# Reviewing a minibinder against a fungal cell wall galactomannoprotein

A phenylalanine stands out from a helix of this Cordycipitaceae cell wall galactomannoprotein, flanked by aliphatic residues and a largely polar rim. The starting design, a 65-residue minibinder, met it with three helices. All structures and binding effects here are model predictions, and experiments could show something different.

Target sequence: MKFSAQIAVACLSAGALAHVAPRALSDFQQVLTTVQTDVDNLDSAINAFTGNTAPVQSAATTLVNDINSGNSQLSGQPVLSLADTFTLNNQVTSFKNHAKTLVTDIKAKRPTVISTGNCGLVRDNVNAINTAAGALIQTIVAKANPSAKSIAEGQAKDIQAILDDGKAYYTTANCP

Starting binder: QESSQLEEAIEFFREIVQKMSPEELKEILKELKEELKEYPLSEEESEQIKKYIEIIKERLKKMSQ

Predicted complex (target, then binder):
Amino acid sequence: MKFSAQIAVACLSAGALAHVAPRALSDFQQVLTTVQTDVDNLDSAINAFTGNTAPVQSAATTLVNDINSGNSQLSGQPVLSLADTFTLNNQVTSFKNHAKTLVTDIKAKRPTVISTGNCGLVRDNVNAINTAAGALIQTIVAKANPSAKSIAEGQAKDIQAILDDGKAYYTTANCP
Amino acid sequence: QESSQLEEAIEFFREIVQKMSPEELKEILKELKEELKEYPLSEEESEQIKKYIEIIKERLKKMSQ
């Protein structure tokens, strides 16, 4: 028998088995790993893009869906311990670096996106990713240990700036 | 031999503590010591917390010079 927030020890007889609830850290790590893999897959599709939008659209849709599913999963989790927050922060930094690579490559692809008439498609996907990732980032900040709040907010600010930079490179003015 | 994820987390933690105030570091140190005493931890989890504590203590010592 598993109890999440309370253990009714007084209801258990001596010798009864008690199940220890799993720590929440693994759920956060799994979501970040999944989303980072999707970021890398989209990056590969962007780098290979010469006019066929299907691989780019498929990878972008998968990324947004997995961000939204991850956000739902993590919204139900308890606040992390301080040590677990520091351990997760390494993986957040890895994700930030992968997001930077993706945005750099999306920006570099703009001339090809323009010449193939795909600004609208890329803009819609960049906007959807920005919205979904922004929401996930805020959920992760909310679940960071309060004593590491400044670290979590700093990471969130950095990641949001990366996403906003990508969005700003695909307006109707600069990618008609 | 490739670095472990734990070694990467610890190295990044060293960078973070360089940016923190002594007051922040003392509060974090106190909380990590309490977590080390909480519920059964695996040997690996305990060692990870001890390494974070060690890094903070080293930083606080340097800041007091």

The phenylalanine, target Phe86, was surrounded by binder Phe13, Ile28, Leu32 and Tyr52. Each mutant was built on the current lead, meaning the best design so far, and compared with it. Mutations always refer to the binder, while Arg23 and all residues numbered above 65 belong to the target.

## The Leu82 and Ala83 patch

The first mutant combined p.Glu8Lys and p.Ile28Leu. Glu8 had only grazed target Asn90, whereas Ile28 packed against Leu82 and Phe86. The variant showed greatly reduced predicted binding, and no reliable pose emerged. Leucine branches farther from the backbone than isoleucine and may have fitted the patch less well, although the charge reversal could also have been responsible.

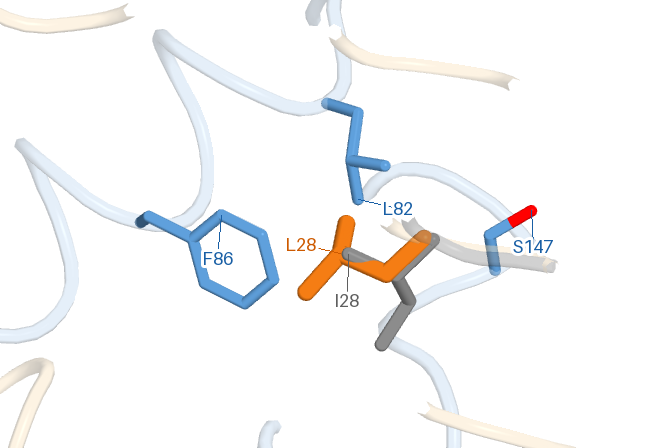
The p.Ile28Leu mutation overlaid on the earlier pose near target Leu82, Phe86 and Ser147, with the old side chain gray, the new one orange and target residues blue. Throughout, dashed lines are the polar contacts of just the one model drawn; the text counts only contacts that most of the models share.

Next came p.Leu32Tyr with p.Glu35Met. Leu32 had covered target Leu82, Ala83 and Phe86, and Glu35 had lain against Ser81 and Leu82 while hydrogen bonding to the backbone of Leu82 and Ala83. Next to the current lead, this mutant was predicted to bind far worse, with no dependable placement. Methionine cannot reproduce a carboxylate's backbone hydrogen bonds, and tyrosine may have crowded the patch.

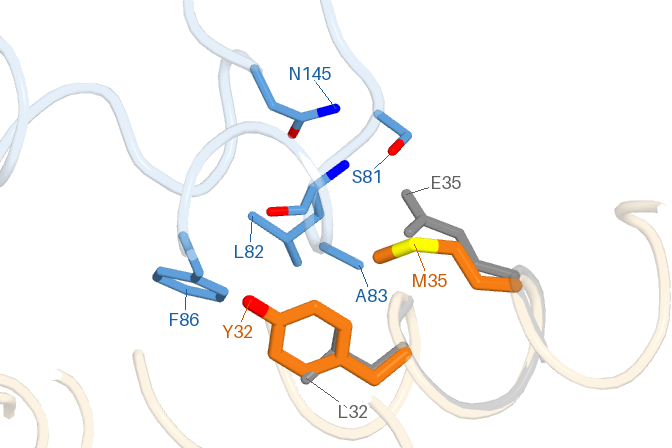
The p.Leu32Tyr and p.Glu35Met mutations overlaid on the earlier pose near target Ser81, Leu82, Ala83, Phe86 and Asn145.

Another mutant paired p.Glu8Trp, at the marginal contact with target Asn90, with p.Ile49Asn, where isoleucine had rested on Ala83. The computed verdict was sharply reduced binding. Its position on the target was uncertain, but a polar amide would plausibly be a poor partner for alanine's methyl group, and tryptophan added bulk at a polar edge.

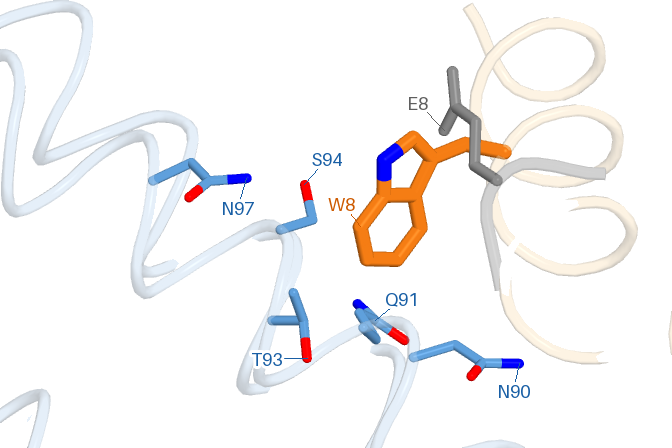
The p.Glu8Trp mutation near target Asn90, Gln91, Thr93, Ser94 and Asn97.

## Around Phe86 and Ile151

The mutations p.Ile56Phe and p.Met63Leu changed helix 3 residues that had made no consistent contact with the target. When both were made, predicted binding rose greatly, and this mutant became the current lead. Phe56 packed on target Phe86, while Leu63 stayed out of contact. The pose shifted: binder Glu8 gained a hydrogen bond to Asn97, Phe12 reached Gln155, Phe13 reached Asn89, and Tyr52 lost its bond to Thr87. The added aromatic packing was the likeliest explanation, though neither mutation was tested alone.

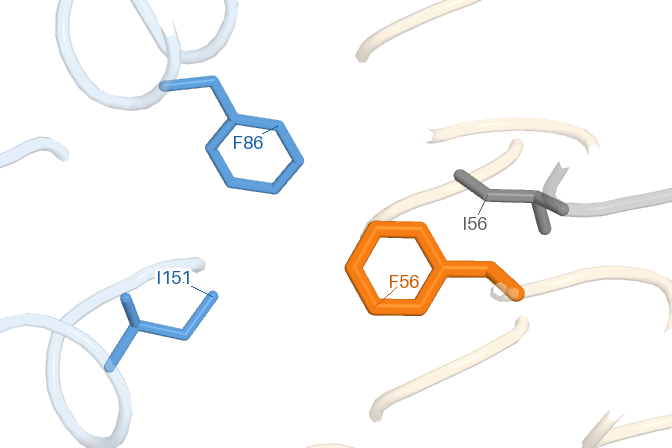
The p.Ile56Phe mutation near target Phe86 and Ile151.

On this background, p.Ile16Met and p.Ile28Phe replaced one isoleucine touching target Ile151 and another touching Phe86 and Ser147. Engineered into the current lead, they severely loosened modelled binding and left no trustworthy pose. A ring may have been too large at position 28, and flexible methionine may have packed less firmly at 16.

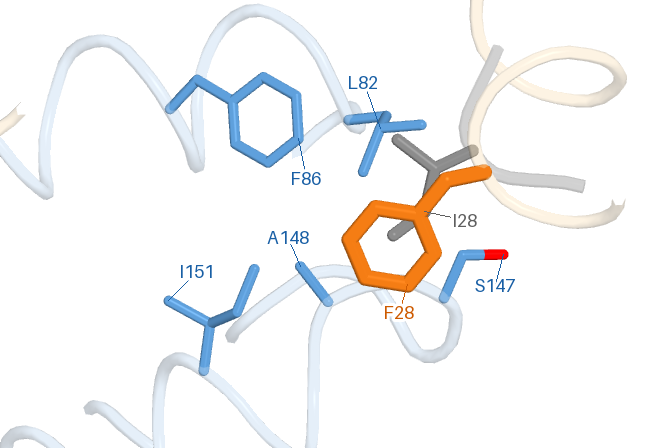
The p.Ile28Phe mutation near target Leu82, Phe86, Ser147, Ala148 and Ile151.

The p.Ile28Phe mutation was then combined with p.Gln5Arg, where glutamine had merely brushed target Ser94. This variant showed much weaker predicted binding and could not be placed with confidence. The same result with a different partner pointed toward the ring at position 28, without isolating it.

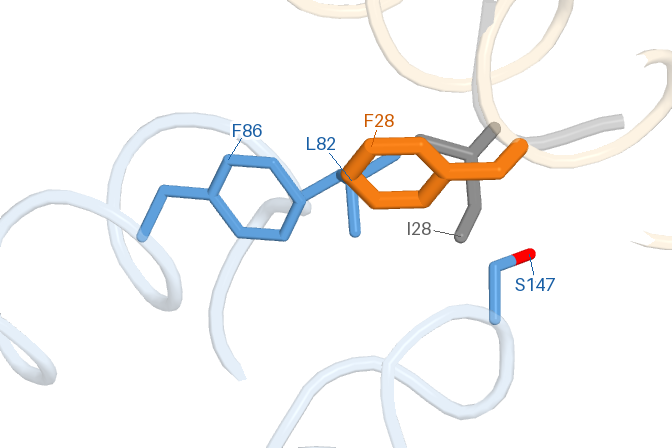
The p.Ile28Phe mutation overlaid on the earlier pose near target Leu82, Phe86 and Ser147.

## The polar rim

In the current lead, Glu8 hydrogen bonded to target Asn97, and Tyr52 packed on Phe86 and bonded to Asn90. With p.Glu8Lys and p.Tyr52Met, the binder was expected to bind far worse than that lead. No settled pose was found. Both bonds may have been lost, but their importance could not be separated from the changes in charge and shape.

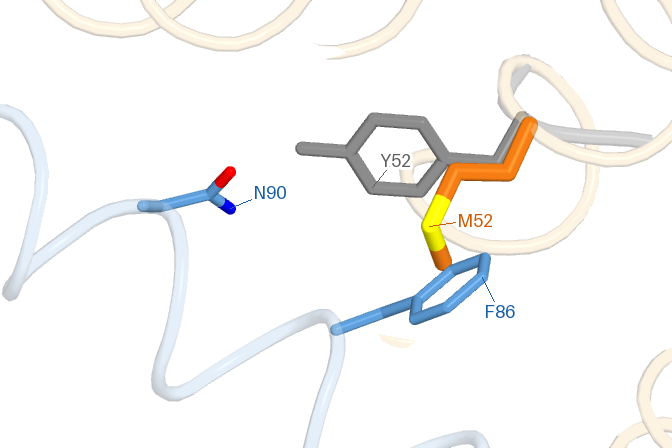
The p.Tyr52Met mutation overlaid on the earlier pose near target Phe86 and Asn90.

The pair p.Phe13Ser and p.Glu31Tyr altered a phenylalanine spanning target Phe86, Asn89 and Ile151, and a glutamate that touched Leu82 and bonded to Ser147. The predicted verdict was a large loss of binding, without a credible pose. Serine removed most of a central hydrophobic side chain, and tyrosine probably could not bond as the carboxylate had.

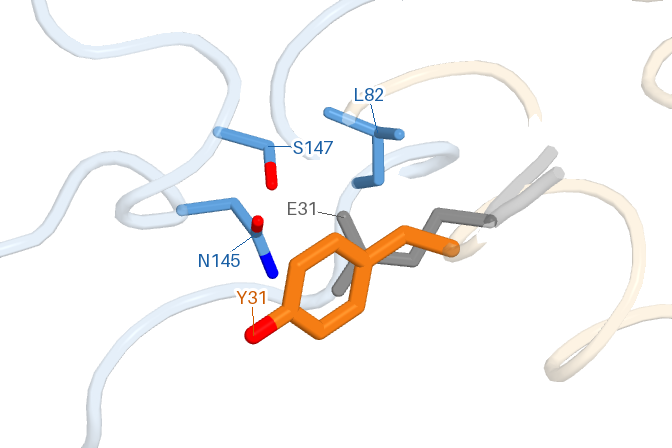
The p.Glu31Tyr mutation near target Leu82, Asn145 and Ser147.

Then p.Ala9Arg was combined with p.Tyr52Asp. Ala9 had sat against target Asn90 and Thr93, while Tyr52 had contacted Phe86 and Asn90. With these mutations, computed binding went up greatly, and the mutant became the current lead, retaining Phe56 and Leu63. Arg9 packed on Asn90, and Asp52 still touched Phe86 but lacked tyrosine's hydrogen bond. Glu8 lost its bond to Asn97, and Phe13 lost contact with Asn89 and Ile151. These contacts did not explain the gain, and neither mutation could be credited alone.

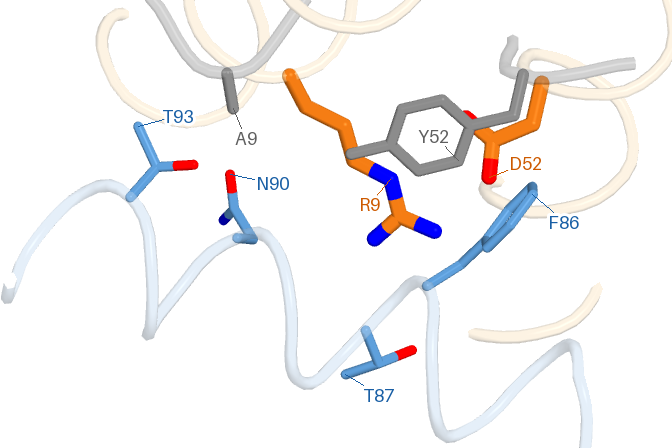
The p.Ala9Arg and p.Tyr52Asp mutations near target Phe86, Thr87, Asn90 and Thr93.

## The Ser147 and Ile151 flank

The combination of p.Gln5Arg and p.Ile28Phe was revisited in the new lead, where Gln5 skimmed target Asn90 and Ile28 lay against Leu82, Phe86 and Ser147. Introduced here, the mutations greatly loosened predicted binding, again with no reliable pose. If position 28 was short of room, the new background had not relieved it.

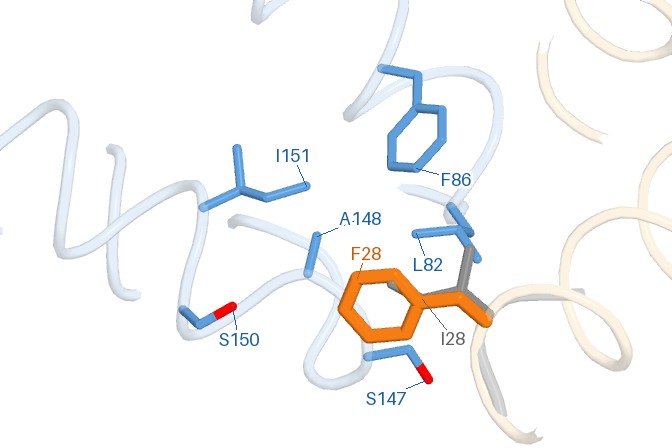
The p.Ile28Phe mutation overlaid on the earlier pose near target Leu82, Phe86, Ser147, Ser150 and Ile151.

The next mutant carried p.Glu7Leu and p.Ile16Met. Glu7 had no regular target partner, and Ile16 now only grazed Ile151. The variant showed greatly reduced modelled binding. Leu7 stayed clear of the target and Met16 did pack on Ile151, but binder Glu31 lost its hydrogen bonds to Asn145 and Ser147, and Asp52 lost contact with Phe86. The local gain apparently did not make up for these losses.

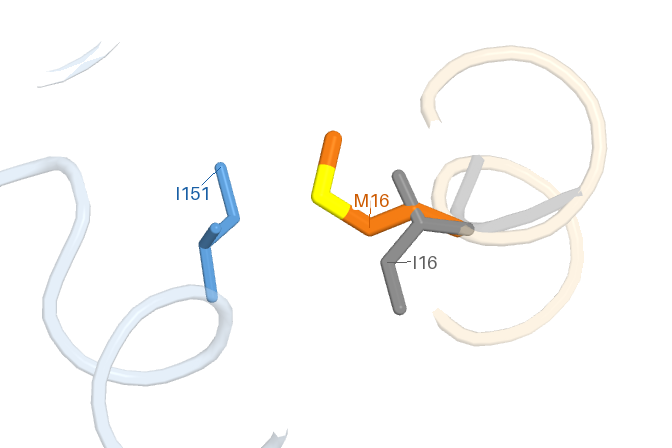
The p.Ile16Met mutation beside target Ile151.

Both p.Phe13Leu and p.Ile28Leu changed residues packed on target Phe86, with Ile28 also touching Leu82 and Ser147. Against the current lead, this mutant was predicted to bind much worse. Leu13 still reached Phe86, but Leu28 kept only Leu82 and Ser147. In a shifted pose, binder Arg9 bonded to Thr87 and the Ala83 backbone, and Leu32 touched Ala83. Meanwhile Phe12 left Gln155, Met20 left Ile151, and Glu24 lost its bond to Ser150. Side-chain shape seemed to matter beyond hydrophobicity alone.

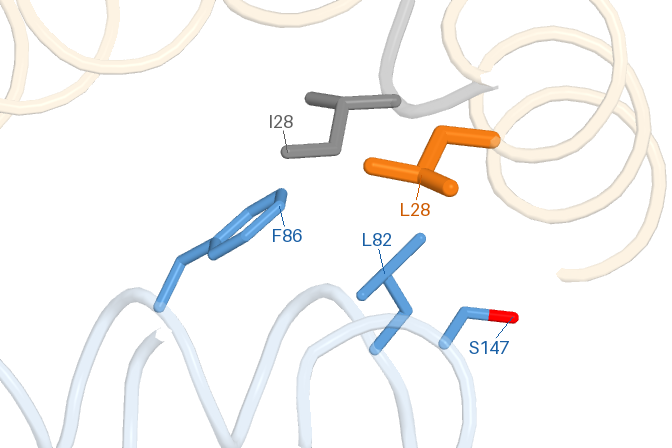
The p.Ile28Leu mutation near target Leu82, Phe86 and Ser147.

Another mutant joined p.Ile28Phe to the reversion p.Asp52Tyr, at positions that both contacted target Phe86. The modelled verdict was far weaker binding, with the pose unresolved. Since p.Ile28Phe had accompanied large predicted losses before, this said little about tyrosine versus aspartate at 52.

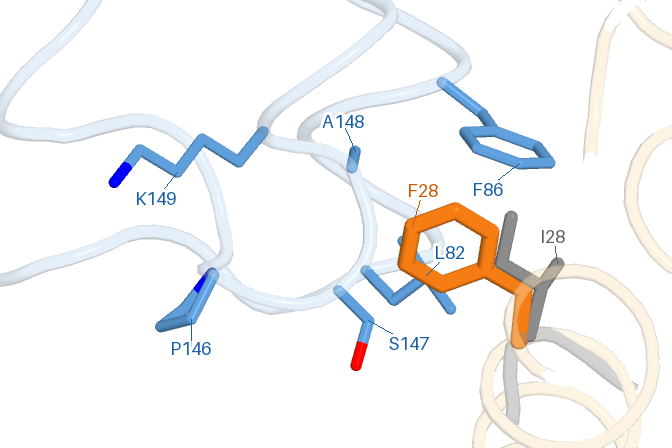
The p.Ile28Phe mutation overlaid on the earlier pose near target Leu82, Phe86 and Pro146 to Lys149.

The mutations p.Glu24His and p.Ile28Tyr replaced the hydrogen-bond partner of target Ser150 and the isoleucine between Leu82, Phe86 and Ser147. When they were made, predicted binding fell steeply and no convincing pose remained. Tyrosine presumably posed the same steric problem as phenylalanine, and histidine may not have preserved the bond to Ser150.

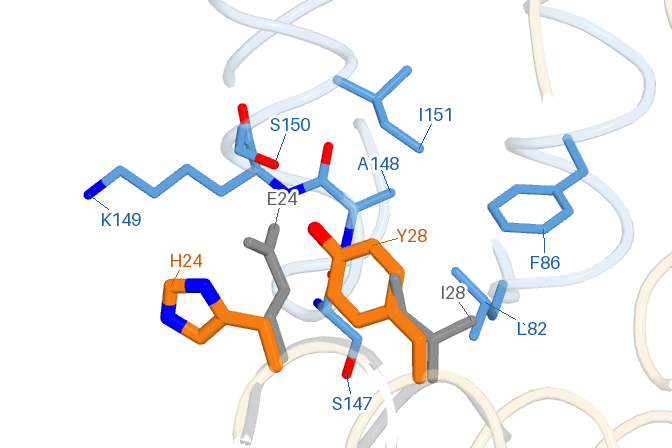
The p.Glu24His and p.Ile28Tyr mutations overlaid on the earlier pose near target Leu82, Phe86 and Ser147 to Ile151.

## From Arg23 across to Asn97

The mutation p.Tyr39His was paired with p.Ile49Ala. Tyr39, in a binder loop, had packed on target Arg23, Ser81 and Asp84 and hydrogen bonded to both charged residues, while Ile49 covered Ala83. Built into the current lead, the pair greatly loosened computed binding, leaving the placement uncertain. Histidine probably lacked the reach of tyrosine's hydroxyl, and alanine may have left a gap over Ala83.

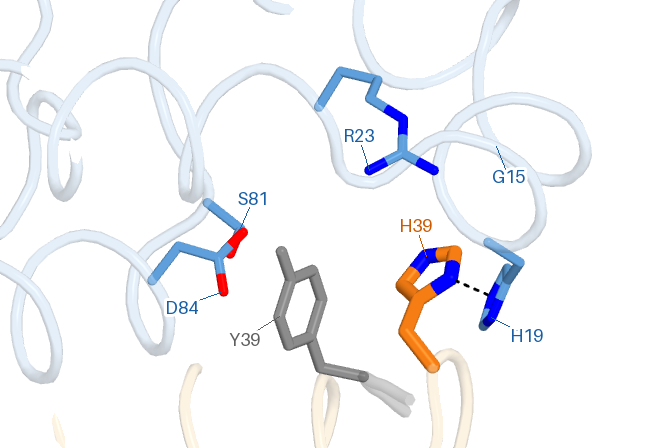
The p.Tyr39His mutation near target Gly15, His19, Arg23, Ser81 and Asp84.

In the same loop, p.Leu41His replaced a residue packed on target Ala83, and it came with p.Gln5Met at the faint Asn90 contact. The variant showed much lower predicted binding. Met5 still only skimmed Asn90, while His41 left Ala83 and just brushed Arg23. Binder Arg9 gained a bond to Thr87, but Tyr39 stopped packing on Arg23 and Glu31 lost its bonds to Asn145 and Ser147. Losing the nonpolar cover on Ala83 may have unsettled the wider interface.

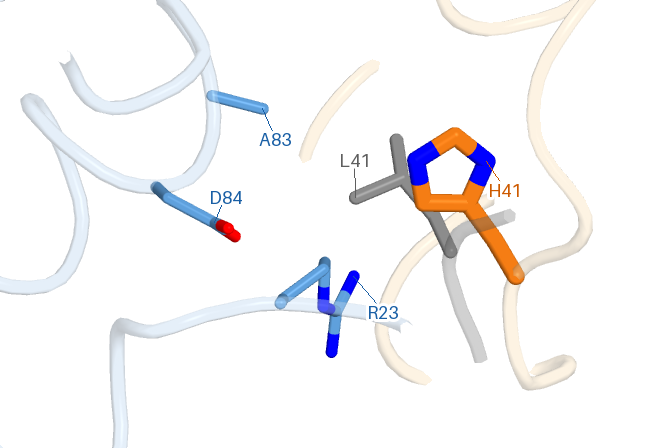
The p.Leu41His mutation near target Arg23, Ala83 and Asp84.

The mutations p.Glu8Asp and p.Asp52Glu shortened an acid that lightly touched target Asn97 and lengthened one that lay against Phe86. Compared with the current lead, this mutant was predicted to bind far worse, and it had no dependable pose. Charge was conserved, so side-chain length or aspartate's lower helix propensity at position 8 may have mattered, but the contacts offered no clear explanation.

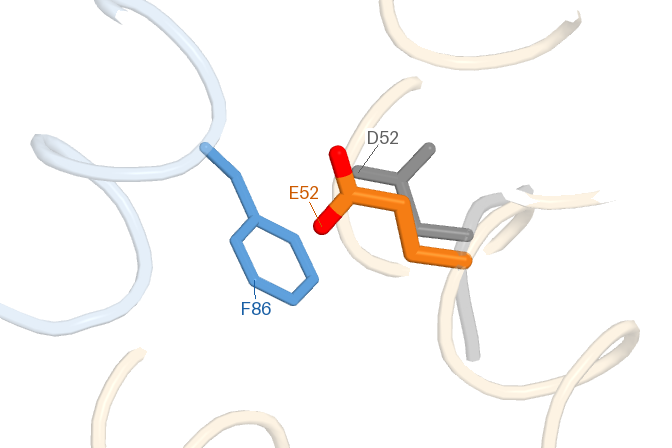
The p.Asp52Glu mutation overlaid on the earlier pose beside target Phe86.

## The resulting interface

The best design carried p.Ala9Arg, p.Tyr52Asp, p.Ile56Phe and p.Met63Leu. It was predicted to bind far better than the starting design, with a confidently modelled interface.

Final binder: QESSQLEERIEFFREIVQKMSPEELKEILKELKEELKEYPLSEEESEQIKKDIEIFKERLKKLSQ

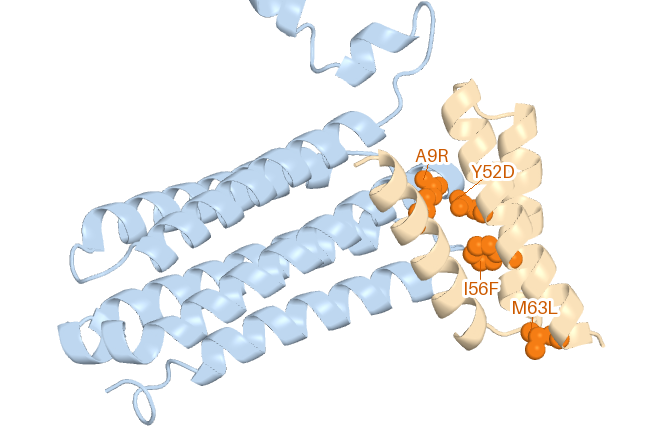
The whole final complex, with the target pale blue, the binder pale orange and side chains that differ from the start as orange spheres.

The predictions favored a close-fitting hydrophobic enclosure of target Phe86, with phenylalanines at binder positions 13 and 56, isoleucine at 28 and leucine at 32. Aliphatic Leu41 and Ile49 covered Ala83, and Phe12 and Met20 covered Ile151. Arg9 and Asp52 were favored together, for reasons that remained unclear.

Around that core, the favored design placed binder carboxylates against target hydrogen-bond donors: Glu35 at the Leu82 and Ala83 backbone, Glu31 at Asn145 and Ser147, Glu27 at Ser147, and Glu24 at Ser150. Tyr39 bridged Arg23 and Asp84, while Glu45 formed a salt bridge with Arg23 despite lying near the like-charged Asp84.

The predictions disfavored aromatics or leucine at 28, smaller residues at 13, methionine at 16, and small or polar replacements over Ala83. Mutants that replaced Glu8, Glu24, Glu31, Glu35 or Tyr39 also fared poorly. Because every mutation was tested with a partner, these preferences are inferences, best supported at position 28, where every mutant that gave up isoleucine was predicted to bind far worse.